Mutating an antibody Fv against a Marinimicrobia Ig-like domain

The target is an Ig-like domain-containing protein from a Marinimicrobia bacterium.

Target sequence: MNNRIVPLLLFIGFAFWSCGNNAPVITSLTADPETTSIGGTVLLTCNAHDEEDESFDYTWDCTLGTIIGDGNTATWTAPDETGVFSISCEVMDSDHGNAIETIDIMVIMDIIAS

Starting heavy and light chains, each numbered sequentially: VH: QVQLQQSRAELARPGASVKMSCKASGYTFTSYLMQWVKQRPGQALEWIGYINPRKDKTKNNQKFKDKATLTADKSSSTAYMQLSSLTSDDSAVYYCARYGIFDIYWGQGTTLTVSS VL: DIVLTQSPAILSVTPGDSVSLSCRASQSVEIFLHWYQQRSHESPRLLITYATMRASGIPSRFSGNGSGTDFTLNINSVETEDFGMYFCQQTHGFPFTFGGGTKLEIK

The predicted pose of the binder on its target:
Amino acid sequence: MNNRIVPLLLFIGFAFWSCGNNAPVITSLTADPETTSIGGTVLLTCNAHDEEDESFDYTWDCTLGTIIGDGNTATWTAPDETGVFSISCEVMDSDHGNAIETIDIMVIMDIIAS
Amino acid sequence: QVQLQQSRAELARPGASVKMSCKASGYTFTSYLMQWVKQRPGQALEWIGYINPRKDKTKNNQKFKDKATLTADKSSSTAYMQLSSLTSDDSAVYYCARYGIFDIYWGQGTTLTVSS
Amino acid sequence: DIVLTQSPAILSVTPGDSVSLSCRASQSVEIFLHWYQQRSHESPRLLITYATMRASGIPSRFSGNGSGTDFTLNINSVETEDFGMYFCQQTHGFPFTFGGGTKLEIK
Repeated sequence: MNNRIVPLLLFIGFAFWSCGNNAPVITSLTADPETTSIGGTVLLTCNAHDEEDESFDYTWDCTLGTIIGDGNTATWTAPDETGVFSISCEVMDSDHGNAIETIDIMVIMDIIAS
Repeated sequence: QVQLQQSRAELARPGASVKMSCKASGYTFTSYLMQWVKQRPGQALEWIGYINPRKDKTKNNQKFKDKATLTADKSSSTAYMQLSSLTSDDSAVYYCARYGIFDIYWGQGTTLTVSS
Repeated sequence: DIVLTQSPAILSVTPGDSVSLSCRASQSVEIFLHWYQQRSHESPRLLITYATMRASGIPSRFSGNGSGTDFTLNINSVETEDFGMYFCQQTHGFPFTFGGGTKLEIK
């Protein structure tokens, strides 16, 4: 005689068919340095959270300049002009979804620390 | 300038296999996913899958799992797609496209005609 | 698979008209929705990425809005080079999928 009534929640259907419940979360997107000169280089690091640390495909892209990605890191070479340029990283989980973040880098005529 | 140069049009018999190419230039080949897309005349685009040329790993649309095999050659900056067991339903234009965030660059397409 | 439904299937307009094209997803794709133009016998050309961002070199008469399931491509003052097919694509979930397209044709 077991009188346990399983509560039927409206969410039961969502729990069984919900896509992207393990979608990656980007915890940080950093640049070193955040300001560079014309033709300067910037190292970017994208840290993402989920249960499988090596399952991600990373896509790096920039509005101008040259970006070379290697997994969760990338090297950006600034263009031959000053301004503020955007760099984005998209992280795609092999099964369940994606996340994207953008960081802005300032390019000046002179490197402040040089 | 990013450019994707695809191989020439193909004419094939049912049951055969073909391997088409997509040569990339103007960017670092191993830094971007290369995707493949099918378009039959007058129909919507179908995503076949992509290859990560750095890892030599693919993600395939399940619909094409036994049809299309994606590979890449880092030394020549060239992506390949092999289609097997051809039928008339495989007659289409096939595109490679470099996956990106701010822009996506497309090859010119390779037309495949499968005729009995 | 995430189904993208585009409407209308055909838009017949005169150059100078402004139009809106609809793309509706069967489930949320957040902002991972992209718009392409394809002229007859050409490769697709990216117009709008991530729902609202114009790709490089795309004229300001093209704009996108929406998030989640309902997305719109706007073309203000259609020009003669704008006639052709328009597709939406989602990259939120695998497999990536495309809409069936809207044909923009001269009236």

All structures and outcomes here come from computed predictions, and none from measurements of binding.

Round 1 makes the mutation heavy S31N in the starting design, which is the first template. Heavy Ser31, in CDR-H1, rests against target Ile68 and hydrogen bonds to the backbone of Gly69. The modelled interface is about as good as before, and the template stays. Asn31 keeps both contacts and adds a hydrogen bond to the backbone of target Ile67, while heavy Thr28 loses its hold on Ile68. The gain and the loss may simply cancel.

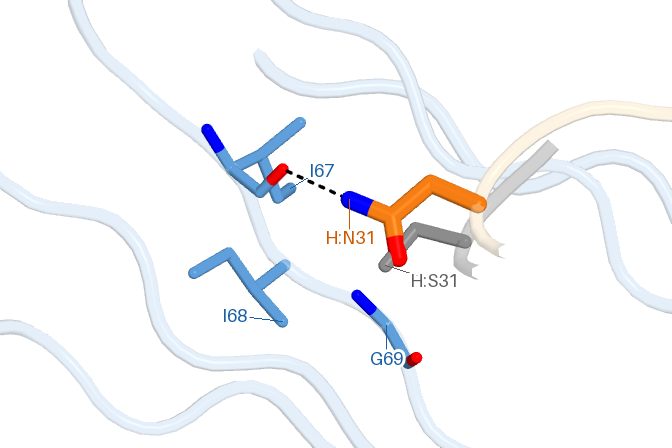
Heavy S31N beside target Ile67, Ile68 and Gly69, with the old side chain in gray, the new one in orange and target residues in blue. Dashes in these pictures mark polar contacts in a single prediction; the text counts only contacts that most of the models share.

Round 2 tries heavy Y50T in CDR-H2, where the tyrosine hydrogen bonds to target Asp57 and lies against Asp57 and Met92. The variant is less likely to bind, by the model, and is dropped. It cannot be placed reliably on the target, so its contacts are unknown. Threonine is probably too short to reach Asp57, and this template may have little to compensate.

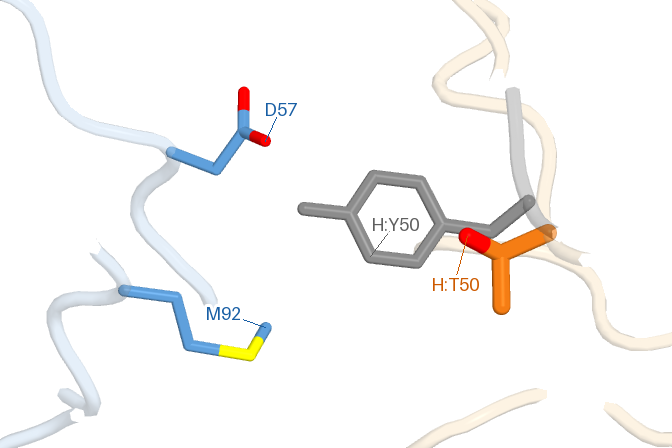
Heavy Y50T with target Asp57 and Met92.

Round 3 introduces heavy Y99E. Tyr99, in CDR-H3, covers target Thr59, Glu90 and Met92 and hydrogen bonds to Glu90. The mutation is expected to reduce affinity and is not kept. No dependable binding geometry emerges. Glutamate likely fails to replace either the ring's broad surface or its hydroxyl donor, and it would bring negative charge toward Glu90.

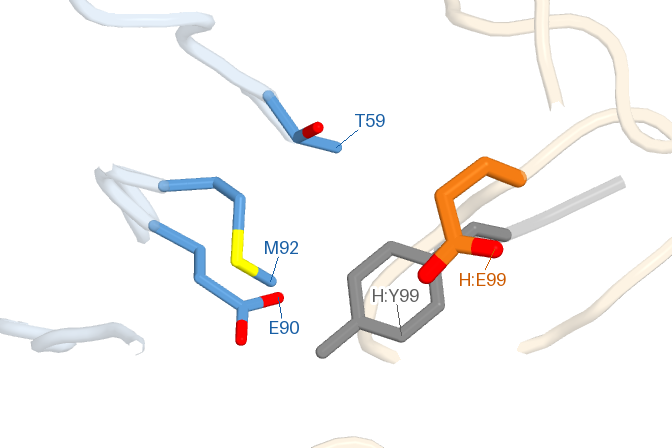
Heavy Y99E with target Thr59, Glu90 and Met92.

Round 4 combines heavy R54N and light F94L. Heavy Arg54, in CDR-H2, forms a salt bridge with target Asp70 and a hydrogen bond to the backbone of Gly69. Light Phe94, in CDR-L3, touches target Met92 and Ser94. The modelled interface improves, and this variant becomes the template. Asn54 hydrogen bonds to Asp70, and Leu94 retains only the Ser94 contact. These sparser contacts do not explain the gain, and neither mutation can be credited alone.

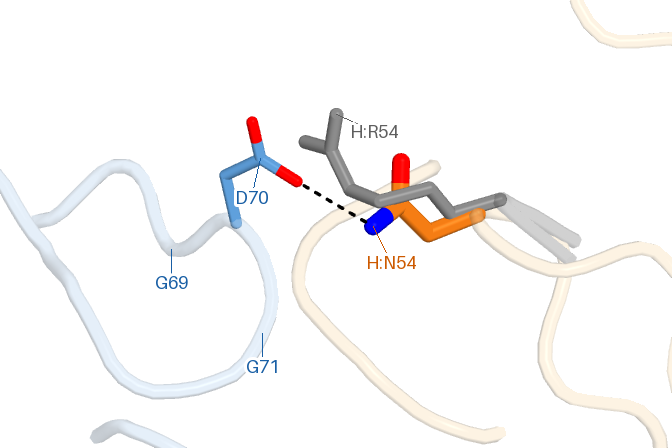
Heavy R54N with target Gly69, Asp70 and Gly71.

Round 5 pairs heavy S31K with heavy Y99F. Ser31 sits at target Ile68 and Gly69, while Tyr99 spans Thr59, Glu90 and Met92. The pair is much less likely to bind, by the model, and the template is unchanged. The position of the antibody becomes uncertain. Phenylalanine lacks the hydroxyl that bonds to Glu90, and lysine may be too long for the place serine occupies, but either or both could be responsible.

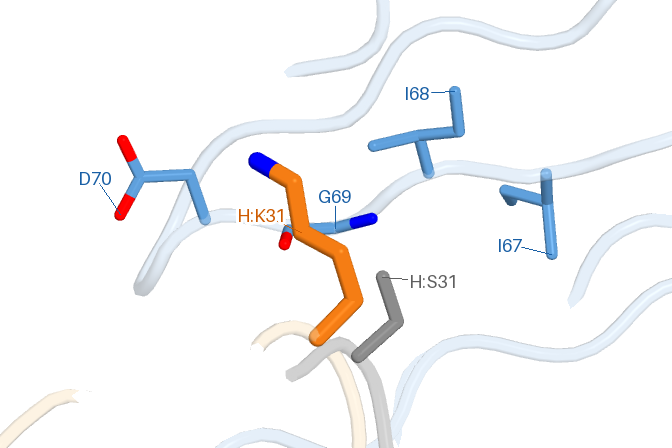
Heavy S31K, overlaid on the template's pose, with target Ile67, Ile68, Gly69 and Asp70.

Round 6 tests heavy S31I with heavy N54T. The old residues hydrogen bond to the target, Ser31 to the Gly69 backbone and Asn54 to Asp70. The modelled interface deteriorates sharply, and both mutations are discarded. There is no trustworthy complex to inspect. Isoleucine's side chain cannot hydrogen bond and threonine has less reach than asparagine, so both polar links may be lost.

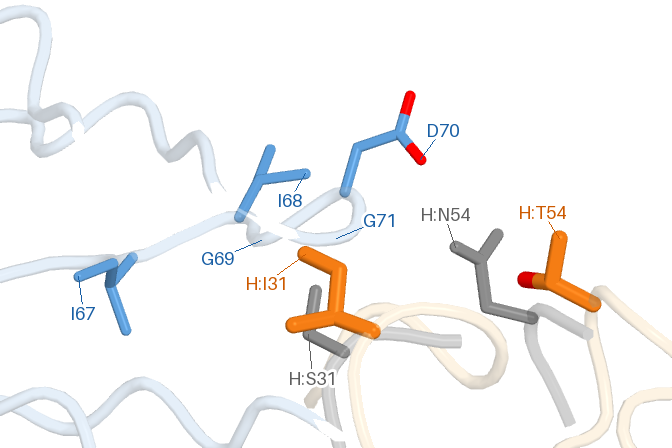
Heavy S31I and N54T, overlaid on the template's pose, with target Ile67, Ile68, Gly69, Asp70 and Gly71.

Round 7 makes light Y50W in CDR-L2. This tyrosine hydrogen bonds to target Glu90 and leans on Glu90 and Ile100. The mutation is expected to reduce affinity greatly and is set aside. The model settles on no clear arrangement. The larger indole plausibly cannot fit beside Ile100 while pointing its donor toward Glu90.

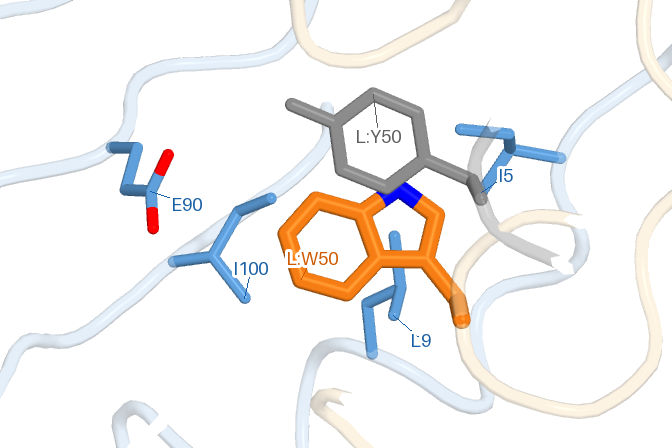
Light Y50W with target Ile5, Leu9, Glu90 and Ile100.

Round 8 brings together heavy Y50M, K55A, R98N and Y99D. Tyr50 engages target Asp57 and Met92, Lys55 has no consistent partner, Arg98 only grazes Asp61, and Tyr99 meets Thr59, Glu90 and Met92. By the model, this variant is far less likely to bind, so the template stands. Its placement is unresolved. Aspartate at 99 may repeat the problem of glutamate, though the accompanying mutations prevent a firm assignment.

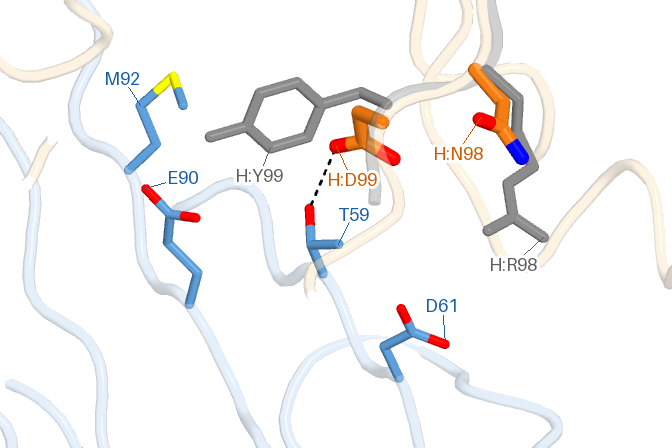
Heavy Y99D and R98N with target Thr59, Asp61, Glu90 and Met92.

Round 9 tries heavy Y99N alone, replacing the ring that lies over target Thr59, Glu90 and Met92. The modelled interface deteriorates severely, and the mutation is dropped. Again no reliable complex results. Since asparagine is neutral, charge repulsion cannot be the whole story at this position. The site probably needs tyrosine's combination of reach, flat surface and hydroxyl.

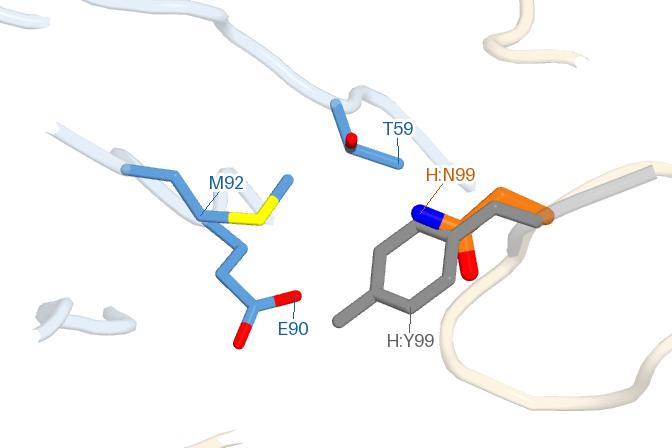
Heavy Y99N with target Thr59, Glu90 and Met92.

Round 10 introduces heavy L33K in CDR-H1, where leucine rests against target Asp57. This mutation is expected to enhance affinity greatly and enters the template. Lys33 forms a salt bridge with Asp57 and hydrogen bonds to Thr59 and the backbone of Tyr58. The likely reason is that a charged donor now serves polar groups that leucine could not.

Other contacts shift too. Heavy Phe102 reaches target Ser86, and light Leu94 reaches Met92. Heavy Ser31 loses its bond to Gly69, and at Asp57 heavy Asn52 loses its hydrogen bond and heavy Tyr50 its packing. Lys33 appears to take over as the main partner of Asp57.

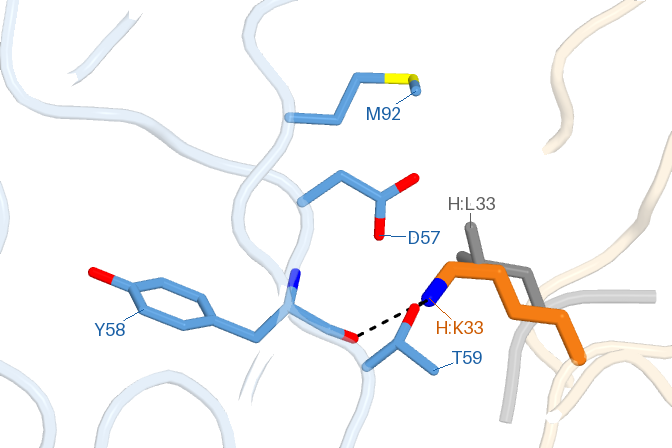
Heavy L33K with target Asp57, Tyr58, Thr59 and Met92.

Round 11 makes light L94W, at a leucine that now touches target Met92 and Ser94. The variant is more likely to bind, by the model, and becomes the template. Trp94 lies against Met92 and Asp95 and hydrogen bonds to the backbone of Asp93. Heavy Lys59 also gains a bond to the target Ser94 backbone, and light Tyr50 gains packing against Glu90. Tryptophan probably suits this target loop because it offers a broad surface plus a donor that leucine and phenylalanine lack.

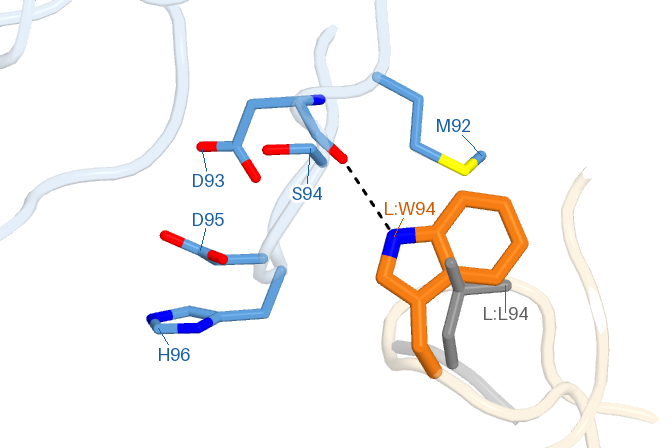
Light L94W with target Met92, Asp93, Ser94, Asp95 and His96.

Round 12 combines heavy T28I and Y50I with light Y50H and G93D. Heavy Thr28 only brushes target Thr66 and Ile68, and heavy Tyr50 hydrogen bonds to Asp57. Light Tyr50 contacts Glu90 and Ile100, while light Gly93 has no lasting contact. The modelled interface improves, and the whole set is carried forward.

Heavy Ile28 now sits against target Thr66 and Ile68, and heavy Ile50 makes no regular contact. Light His50 keeps the Glu90 hydrogen bond and the Ile100 contact, and light Asp93 touches His96 and bonds to the Gly97 backbone. Light Phe32 gains contact with Glu90, while light His92 loses a bond to Asn98. The new contacts at heavy 28 and light 93 may contribute, but neither is isolated. Heavy Tyr50 may be dispensable here, unlike in round 2, because Lys33 now holds Asp57.

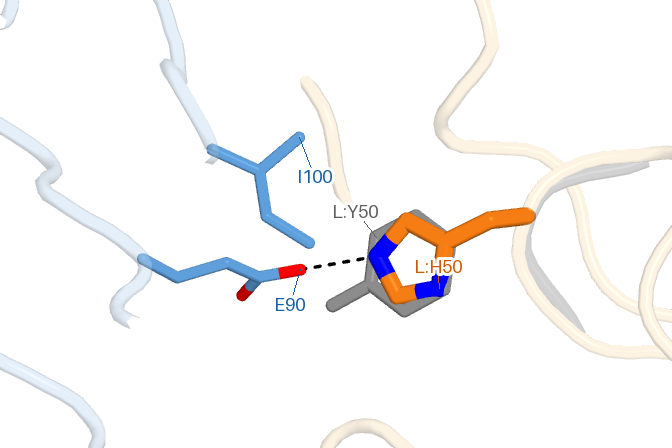
Light Y50H with target Glu90 and Ile100.

Round 13 tests heavy I28V, Y32W and F102L with light T91D. Ile28 touches target Thr66 and Ile68, and Tyr32 hydrogen bonds to Asp61. Phe102 lies along Asp61, Cys62, Thr63, Ser86 and Ser88, and light Thr91 bonds through its backbone to Asn98. The combination is expected to reduce affinity substantially and is not adopted.

Val28 loses Thr66, Trp32 loses the hydrogen bond to Asp61, and Leu102 loses both serines. Light Asp91 keeps its backbone bond but puts negative charge near target Glu90, which loses its contacts with light His50 and Phe32. Gains for heavy Ser31 at Gly69, and for heavy Lys33 and Asn52 at Asp57, evidently do not compensate. Reduced packing and repulsion are both plausible causes.

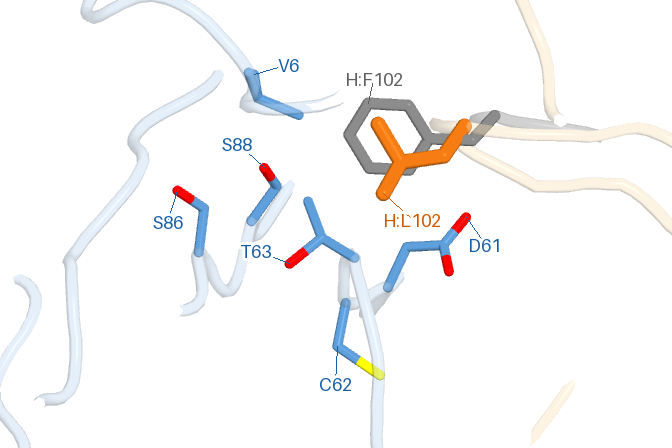
Heavy F102L with target Val6, Asp61, Cys62, Thr63, Ser86 and Ser88.

Round 14 makes heavy G100Y in CDR-H3, where glycine is only marginally in contact with target Asp61. The modelled interface deteriorates markedly, so the template keeps glycine. Tyr100 makes the same faint contact, which leaves the result unexplained. Glycine may allow a loop shape that positions its neighbours, heavy Tyr99 and Ile101.

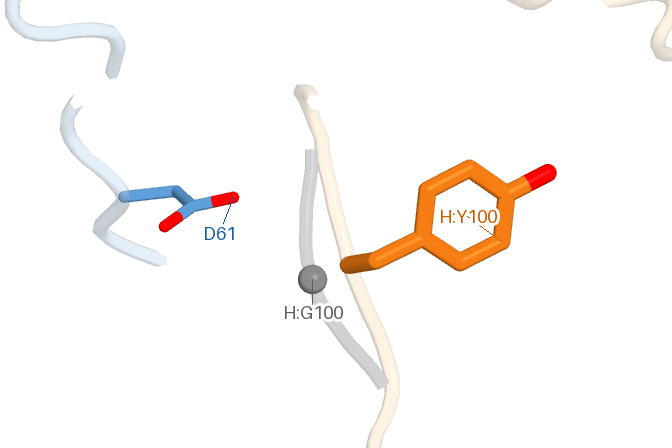
Heavy G100Y with target Asp61.

Round 15 restores the original residues with heavy I28T and light H50Y. Ile28 rests on target Thr66 and Ile68, and His50 bonds to Glu90 and touches Ile100. The variant is less likely to bind, by the model, and is dropped. Light Tyr50 makes the same contacts as histidine, whereas heavy Thr28 only skims Ile68. This points toward lost hydrophobic contact at 28, although the pairing leaves that unproven.

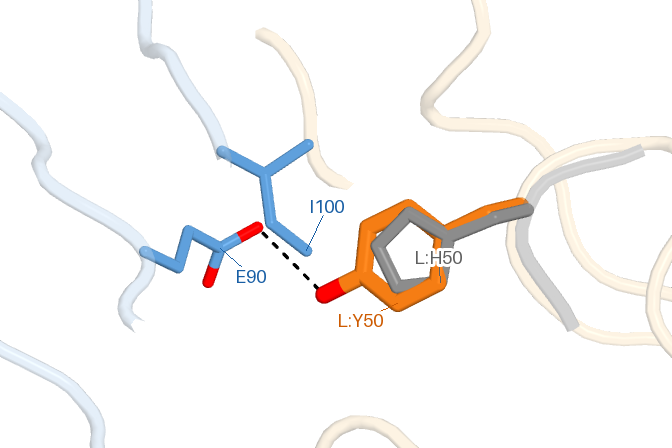
Light H50Y with target Glu90 and Ile100.

The best design overall is the template from round 12. It carries heavy T28I, L33K, Y50I and R54N and light Y50H, G93D and F94W. Its interface is predicted with confidence, and it is far more likely to bind, by the model, than the starting design.

Final heavy and light chains: VH: QVQLQQSRAELARPGASVKMSCKASGYIFTSYKMQWVKQRPGQALEWIGIINPNKDKTKNNQKFKDKATLTADKSSSTAYMQLSSLTSDDSAVYYCARYGIFDIYWGQGTTLTVSS VL: DIVLTQSPAILSVTPGDSVSLSCRASQSVEIFLHWYQQRSHESPRLLITHATMRASGIPSRFSGNGSGTDFTLNINSVETEDFGMYFCQQTHDWPFTFGGGTKLEIK

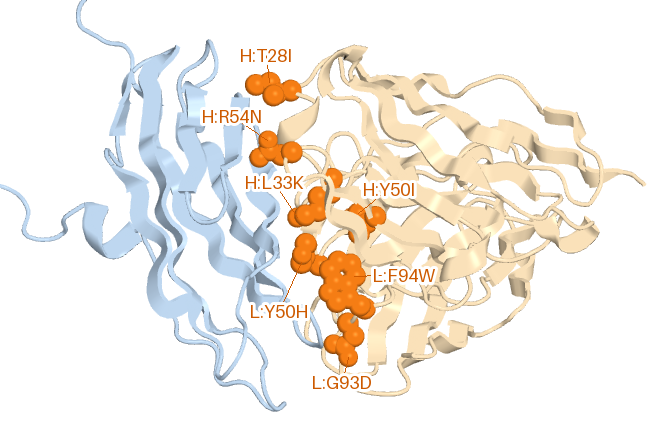
The whole final complex, with the target in pale blue, the antibody in pale orange and side chains that differ from the start as orange spheres.

For this target, the predictions favor hydrogen bond donors aimed at its acidic residues, surrounded by close packing. The clearest case is lysine at heavy 33, facing target Asp57, Tyr58 and Thr59. Target Glu90 is served by tyrosine at heavy 99 and histidine or tyrosine at light 50. In CDR-H3, the favored design keeps Gly100, followed by Ile101 and Phe102, which cover the target strands around Asp61 and Ser88 and bond to Asp61 through their backbones. Heavy Tyr32 also bonds to Asp61.

Around this core, the predictions favor tryptophan at light 94 against target Met92 and the following loop, with light Phe32 retained over Asn98 to Ile100. With less certainty, they favor isoleucine at heavy 28 against Thr66 and Ile68, a small polar residue at heavy 31, and aspartate at light 93 beside His96 and Gly97. They argue against replacing heavy Tyr99, putting a bulky ring at heavy 100 or tryptophan at light 50, adding negative charge near Glu90, and removing heavy Tyr50 before another residue secures Asp57.